# Substitutions in a minibinder against a DUF2087 protein

A glutamate at the start of a target helix stood out in this site: an acidic side chain beside a surface rich in leucine and alanine. The target was a DUF2087 domain-containing protein from Actinomycetes, and the binder was a three-helix design of 73 residues.

Target sequence: MALGSSTSAEILAATGLAAPEAAPAIGRLLREGLVVPRGRGRLAVDEAALGAAAEIAGRRLREQAEAEQPDPGLRGYVRGTVLVRLPEDDDETRRAVLDHVAATTFEAGREYDERTVTDLLRPWCEGAAVDPVSLRRSLVDDGFLHRESGSYRLVSLVGPGSSS

Starting binder: MSKKKRKNKKRIKELKKYMKFLLKGDSPDFKAEALLAMLLYRSLLKQGILSDEDKKEFEELFEKIRKKLEKNR

The predicted pose of the binder on its target:
Amino acid sequence: MALGSSTSAEILAATGLAAPEAAPAIGRLLREGLVVPRGRGRLAVDEAALGAAAEIAGRRLREQAEAEQPDPGLRGYVRGTVLVRLPEDDDETRRAVLDHVAATTFEAGREYDERTVTDLLRPWCEGAAVDPVSLRRSLVDDGFLHRESGSYRLVSLVGPGSSS
Amino acid sequence: MSKKKRKNKKRIKELKKYMKFLLKGDSPDFKAEALLAMLLYRSLLKQGILSDEDKKEFEELFEKIRKKLEKNR
């Protein structure tokens, strides 16, 4: 098997793709000029395209990450309405994530009982990064929810001049 | 370090970065990007510029990519 150029059969074997799956992908690479035919069904990559390939893939990953979470400070932690990760060693990021969860989940001026709070937090925990009870405790401990006599409410602003 | 050796070291680093990015995302073009990564790896391997450590790392990354391709069937 020649290294550095590949037949369609070699590509299928190495990737495990069936021909109908691989053909559109090969066609795209040919149209973009990232792969060139070498005759006898062989395909080769232009080595100068390595930087271009990295940029294309990087742009697509950034676009996907932006679509899943537009706020750059929350990327890697929040995807839609699910917590992917809750940081323990970065207080600024941890507070931003918890602030987002609280502000998205609870209405200002409304009181909630403990069962309702836990039920509202459960969707955030579908990724299993944290359980709903632990998340509720974190929100109270870090000052985003206030608990009094089994009742919970959203703490108002955490900006300058806010009480902690 | 020679100009050619620095250029090759940069190319190896870029391909590792590309493969790692492929594993992180949900690209609709993942099949095409994985094929490109495989062809780029084979090109660098043919040139003989990869250390044994580099080859081991690339094989680990490509195995993860191949498993992701299988899951997307």

All structures and binding outcomes here were computed, not measured.

That glutamate, the target's Glu47, met Arg11, Ser43 and Gln47 of the starting binder. The binder's second helix covered much of the nonpolar surface, with the other helices reaching neighbouring patches. Each mutant was built from and compared with the working design, meaning the best sequence up to that point. Substituted residues always belonged to the binder.

## 1. Positions 35 and 69

The first mutant had tyrosine in place of both Leu35, which rested on the target's Ile11 and Ala25, and Leu69, which lay against its Thr15 and Leu17. It ranked far lower, and no reliable binding arrangement emerged. The bulky rings may not have fitted, but neither could be blamed individually.

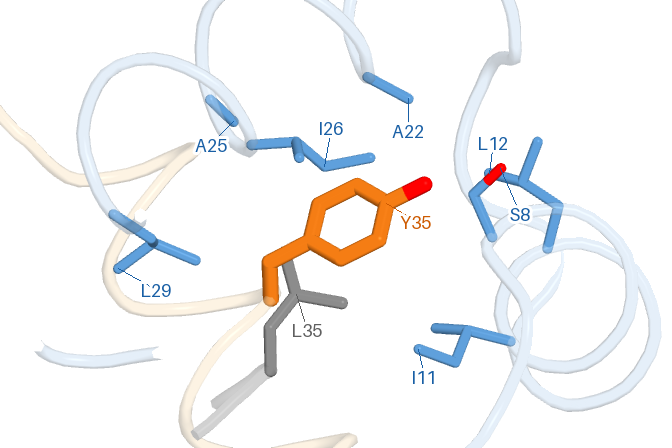
Tyrosine (orange) in place of Leu35 (gray), with target residues including Ile11, Ala25 and Leu29 in blue. The close-ups each come from a single predicted structure, whose polar contacts are dashed; some don't hold up in repeat predictions, and the text doesn't count them.

## 2. Positions 29 and 73

Asparagine in place of Asp29 came with isoleucine in place of Arg73. Asp29 had formed a salt bridge with target Arg28, while Arg73 had paired with target Glu21 and hydrogen-bonded to the Gly16 backbone. Computed binding went down, and the binder could not be placed with confidence. Removing both charge pairs was a plausible cause.

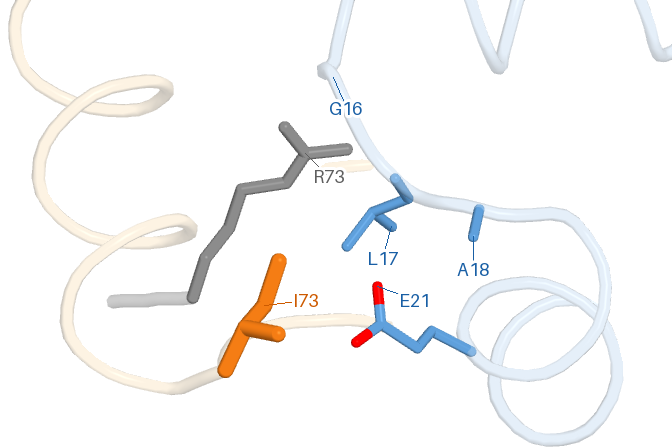
Isoleucine in place of Arg73, near target Gly16, Leu17 and Glu21.

## 3. Position 29

Lysine in place of Asp29 reversed the charge facing target Arg28. The ranking hardly moved, and the starting design stayed. The lysine still lay against Arg28 despite their like charges, while binder Lys31 lost its salt bridge to target Glu21 and binder Lys46 gained a hydrogen bond to the target's Ser5 backbone. The original charge pair seemed dispensable.

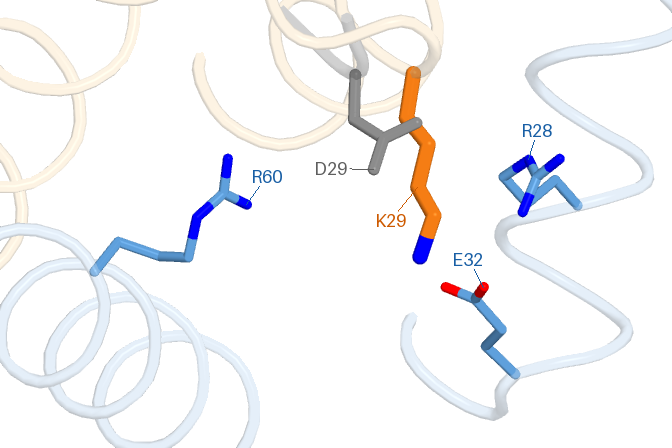
Lysine in place of Asp29, with target Arg28, Glu32 and Arg60.

## 4. Position 24

Glutamate went in place of Lys24, a first-helix residue with no consistent target contact. This mutant came out ahead in the prediction and became the working design. Glu24 settled against target Leu61 without forming a salt bridge. Contact through its short carbon stem may have contributed, as may reduced repulsion within the lysine-rich helix.

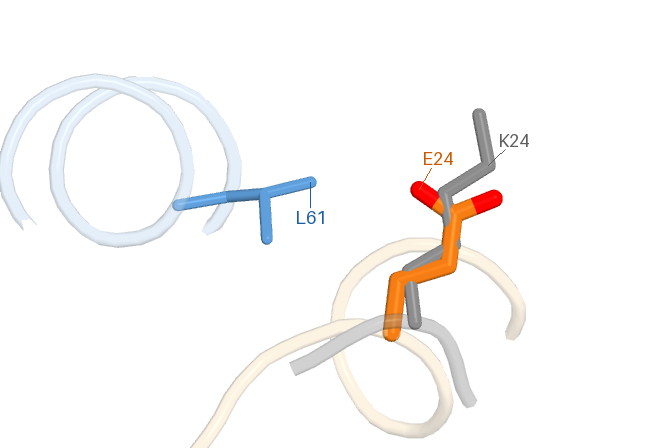
Glutamate in place of Lys24, beside target Leu61.

## 5. Position 18

Phenylalanine in place of Tyr18 removed the hydroxyl from a ring lying across target Ala53, Ala54 and Ala57. The substitution was expected to hurt and was dropped. The new ring kept Ala53 and Ala57 but lost Ala54, suggesting that the hydroxyl extended or positioned the side chain over this shallow patch.

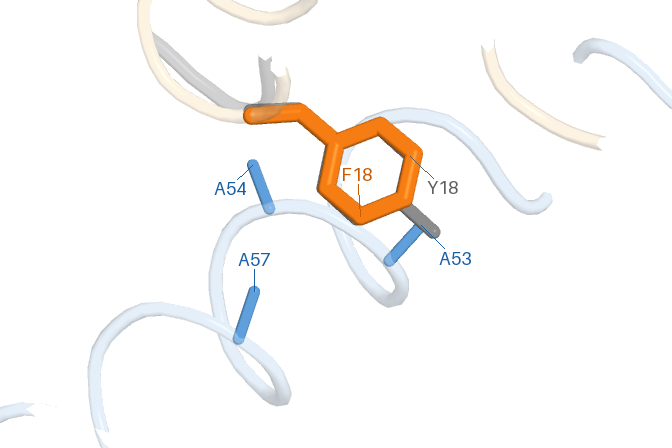
Phenylalanine in place of Tyr18, with target Ala53, Ala54 and Ala57.

## 6. Position 35

Next came isoleucine in place of Leu35, which in the working design touched target Ile11, Thr15, Leu17 and Ala25. Computed binding went up, so the substitution was kept. Ile35 retained Ile11 and Leu17 and exchanged the others for target Leu29. Isoleucine is the same size as leucine but branches nearer the backbone, so shape probably made the difference.

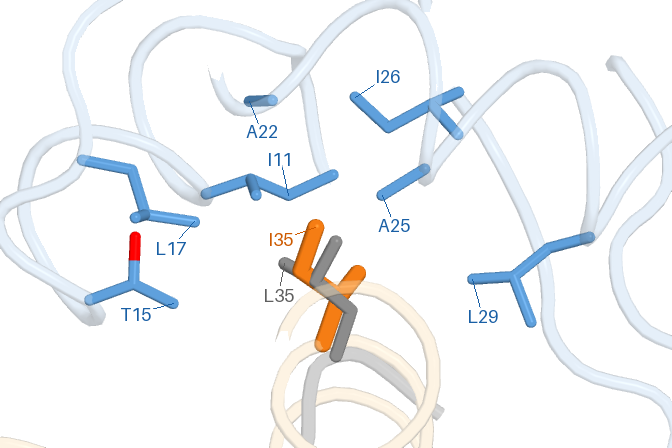
Isoleucine in place of Leu35, among target residues including Ile11, Leu17 and Leu29.

## 7. Position 69

Glycine in place of Leu69 removed a third-helix side chain that leaned on target Thr15. The mutant ranked lower. Gly69 made no lasting contact, and the binder also lost the Lys31 salt bridge to target Glu21 and the Met38 contact with target Ile11. Glycine forms helices poorly, so it may have loosened this whole side of the interface.

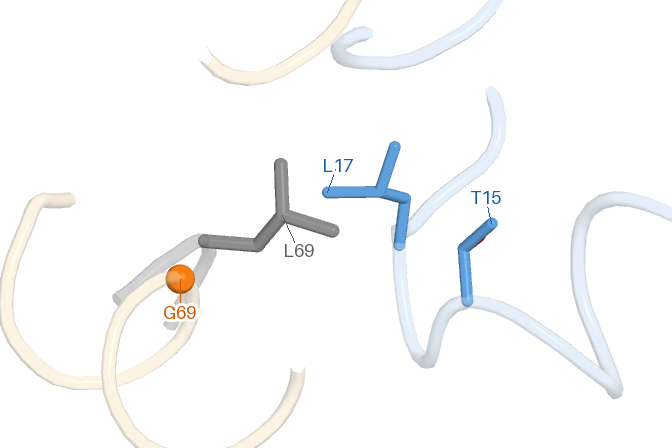
Glycine in place of Leu69, near target Thr15 and Leu17.

## 8. Position 36

With methionine in place of Leu36, whose target partner was then Leu34, the prediction was essentially unchanged, and leucine stayed. Met36 reached target Leu29 as well as Leu34. The cost of ordering a more flexible side chain may have cancelled the benefit of that reach.

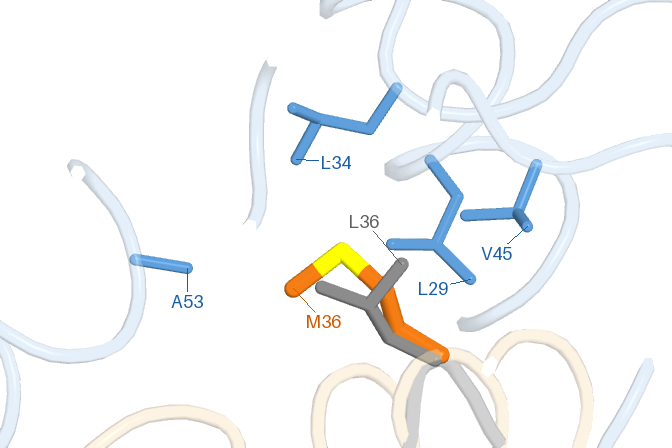
Methionine in place of Leu36, with target Leu29, Leu34, Val45 and Ala53.

## 9. Position 44

Phenylalanine went in place of Leu44, which only grazed target Glu47. The mutant ranked about level and was not kept. The ring rested on Glu47, while binder Leu40 lost target Leu50 and binder Phe21 gained target Ala54. A charged partner probably offered the ring little, and the other shifts may have balanced out.

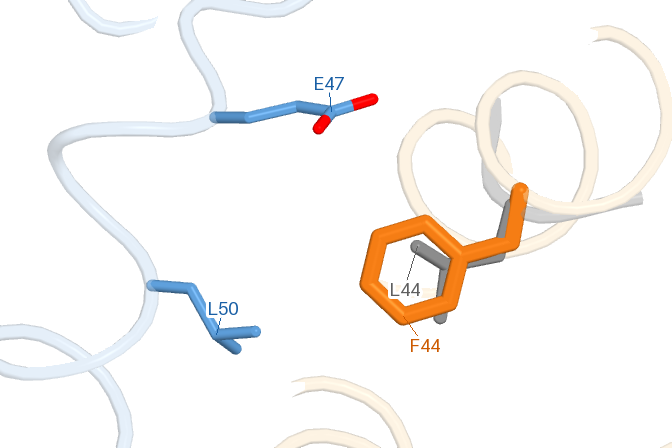
Phenylalanine in place of Leu44, near target Glu47 and Leu50.

## 10. Positions 36 and 46

This mutant combined phenylalanine in place of Leu36 with glutamine in place of Lys46. The old residues had touched target Leu34 and Leu3, respectively. It ranked higher, and both substitutions joined the working design.

Phe36 contacted target Leu29, Leu34, Val45, Ala49 and Ala53, while Gln46 kept Leu3 and added a hydrogen bond to the target's Gly4 backbone. The broad, rigid ring plausibly filled this nonpolar pocket better than leucine or methionine had. Neither substitution was tested alone, however, so the credit belonged to the pair.

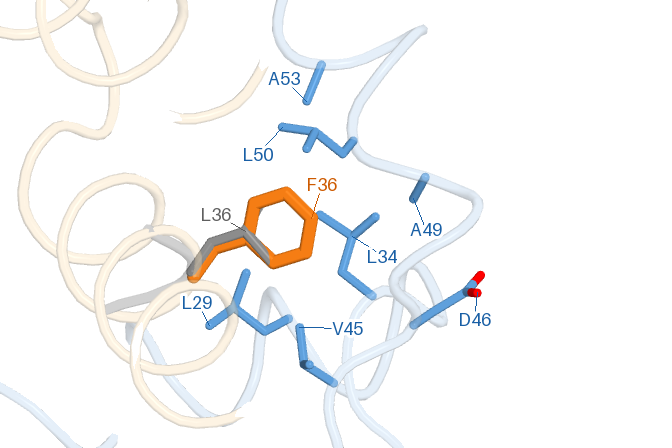
Phenylalanine in place of Leu36, among target residues including Leu29, Leu34, Val45, Ala49 and Ala53.

## 11. Position 38

Glutamine in place of Met38 put an amide where methionine had covered target Ile11 and Ala14. Computed binding fell steeply. Gln38 kept only Ala14, and across the interface binder Tyr18, Phe21 and Glu24 lost contact with target Leu50, Ala54 and Leu61, respectively. With the neighbouring residues as they were, poorer cover of Ile11 may have let the binder shift.

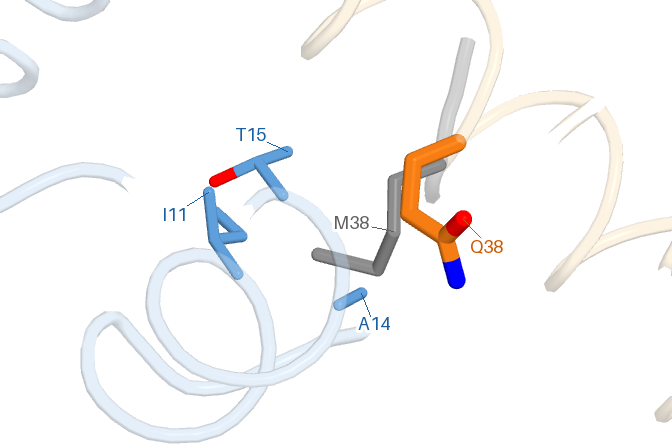
Glutamine in place of Met38, with target Ile11, Ala14 and Thr15.

## 12. Position 22

Tryptophan went in place of Leu22, which just brushed target Arg60. This mutant came out far behind in the prediction. The indole made only glancing contact with target Leu61, while binder Leu15 and Tyr18 lost target Leu50 and binder Phe21 lost target Ala54. Its bulk probably displaced the first helix for little in return.

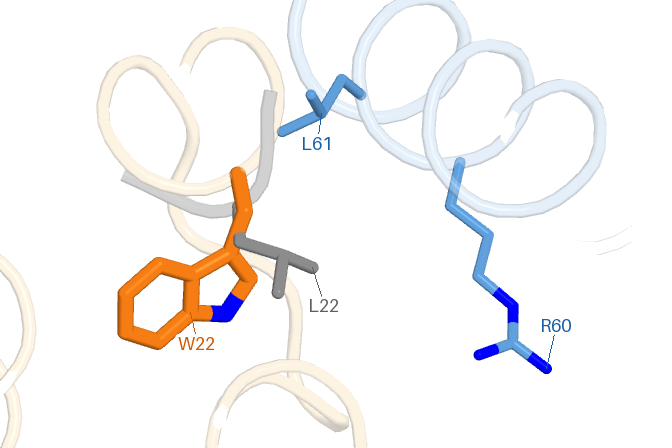
Tryptophan in place of Leu22, near target Arg60 and Leu61.

## 13. Positions 38 and 39

Glutamine in place of Met38 returned, now with isoleucine in place of Leu39. Met38 had touched target Ile11 and Ala14, and Leu39 target Ile11 and Val45. The pair ranked about even with the working design and was not adopted.

Gln38 again touched only Ala14, but Ile39 added target Ser6 and Leu43 to leucine's contacts. Since glutamine alone had fared so poorly, isoleucine appeared to compensate, perhaps through broader packing around Ile11. Whether it would have helped alone was untested.

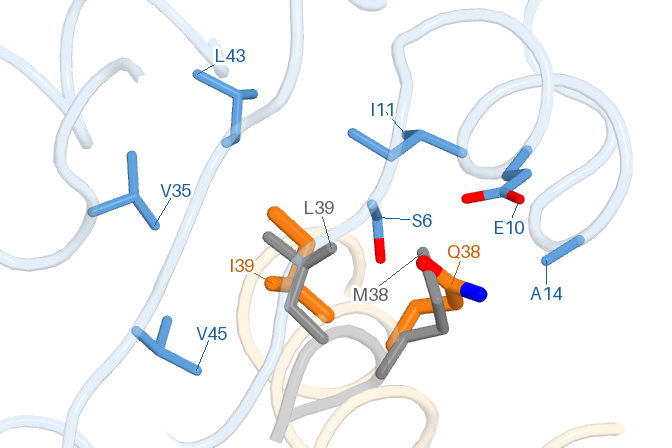
Isoleucine in place of Leu39 and glutamine in place of Met38, with target residues including Ser6, Ile11, Ala14, Leu43 and Val45.

## 14. Position 70

Alanine in place of Glu70, which had no persistent partner on the target, made no real difference to computed binding and was left out. Alanine found no partner either, as would be expected of a position outside the interface.

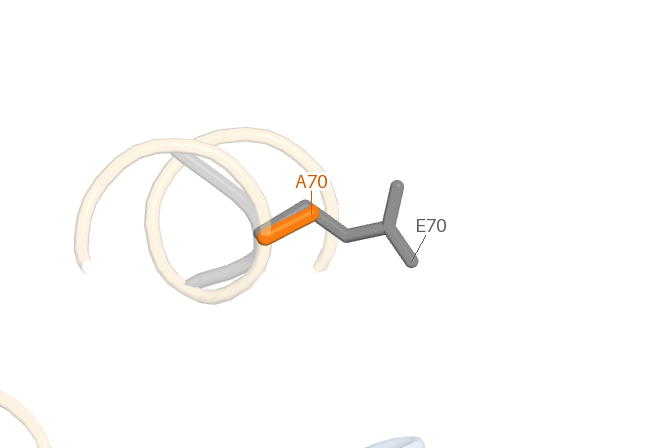
Alanine in place of Glu70, with no target residue near enough to show.

## 15. Position 14

Leucine in place of Glu14 put a nonpolar side chain where the acid had met target Leu50. The ranking held steady, and glutamate remained. Leu14 touched both Leu50 and target Ala54, a seemingly better chemical match, so the contacts did not explain the lack of gain.

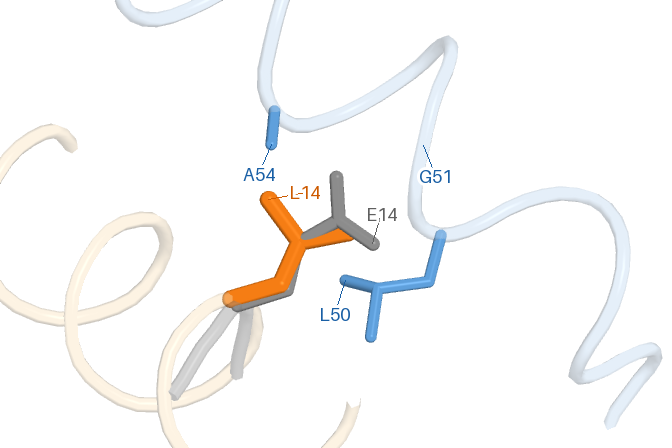
Leucine in place of Glu14, with target Leu50, Gly51 and Ala54.

## 16. Position 26

Asparagine went in place of Asp26, a loop residue whose backbone hydrogen-bonded to target Gln64. It was expected neither to help nor to hurt, and was not retained. Asn26 kept that bond and added further hydrogen bonding and packing with Gln64. Competition from water may have made these additions worth little.

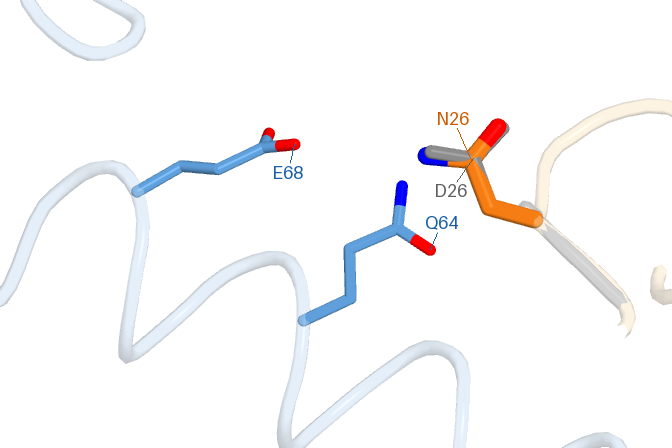
Asparagine in place of Asp26, near target Gln64 and Glu68.

## 17. Position 31

Isoleucine in place of Lys31 changed a residue that lay on target Leu17 and formed a salt bridge with target Glu21. Computed binding stayed about the same, so lysine was kept. Ile31 touched Leu17 and target Ala25, apparently trading the charge pair for nonpolar contact of similar value.

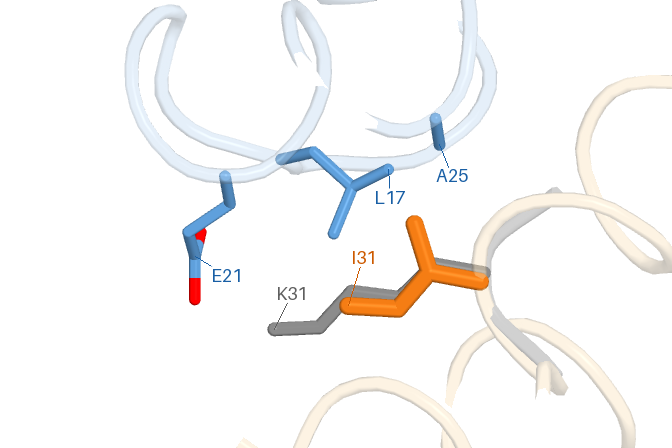
Isoleucine in place of Lys31, with target Leu17, Glu21 and Ala25.

## 18. Position 43

Valine in place of Ser43 removed a hydroxyl that hydrogen-bonded to target Glu47. The mutant ranked much lower. Val43 pressed against target Gly4 and Leu50, while binder Glu14, Leu15 and Tyr18 all lost Leu50. Valine likely both deprived the carboxylate of a partner and crowded the first helix.

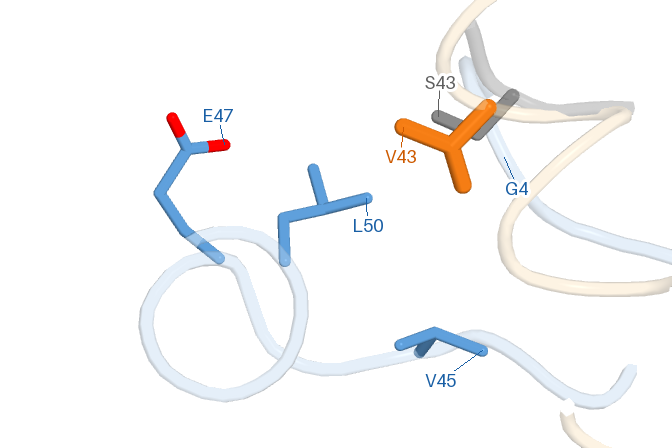
Valine in place of Ser43, with target Gly4, Val45, Glu47 and Leu50.

## The resulting design

The best design overall was mutant 10, which ranked far higher than the start and had a confidently predicted interface. It carried glutamate in place of Lys24, isoleucine in place of Leu35, phenylalanine in place of Leu36 and glutamine in place of Lys46.

Final binder: MSKKKRKNKKRIKELKKYMKFLLEGDSPDFKAEAIFAMLLYRSLLQQGILSDEDKKEFEELFEKIRKKLEKNR

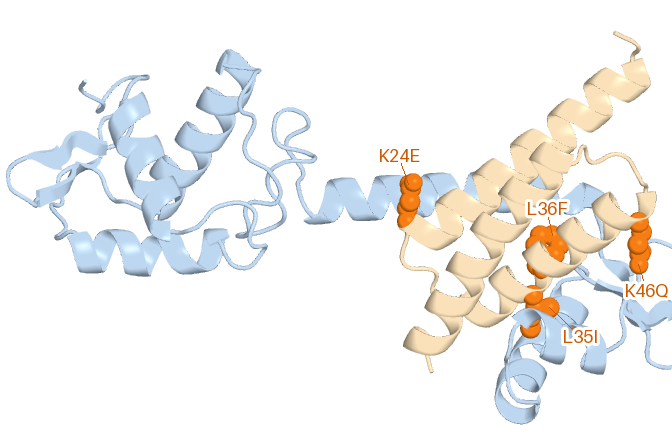
The whole final complex, with the target pale blue, the binder pale orange and the substituted side chains as orange spheres.

## What the predictions favored

At the centre, the predictions favored closely fitting nonpolar side chains on the binder's second helix. These were isoleucine at 35 against target Ile11, Leu17 and Leu29, and methionine at 38 with leucine at 39 over target Ile11. They also favored phenylalanine at 36 in the pocket around target Leu34 and Val45, tested only alongside glutamine at 46.

Around that core, they favored a small hydrogen-bonding serine at 43 for target Glu47, tyrosine at 18 over the target's alanine patch, glutamate at 24 beside target Leu61, and leucine at 69 against target Thr15. The salt bridges from binder positions 29 and 31 could each be given up, and extra contacts at 14, 26 and 44 brought no predicted gain.

The changes to avoid were tryptophan at 22, valine at 43, glutamine at 38 without isoleucine at 39, and tyrosines at 35 and 69 together. Less severe but still unfavorable were glycine at 69, loss of the hydroxyl at 18, and removal of the charges at 29 and 73 at once.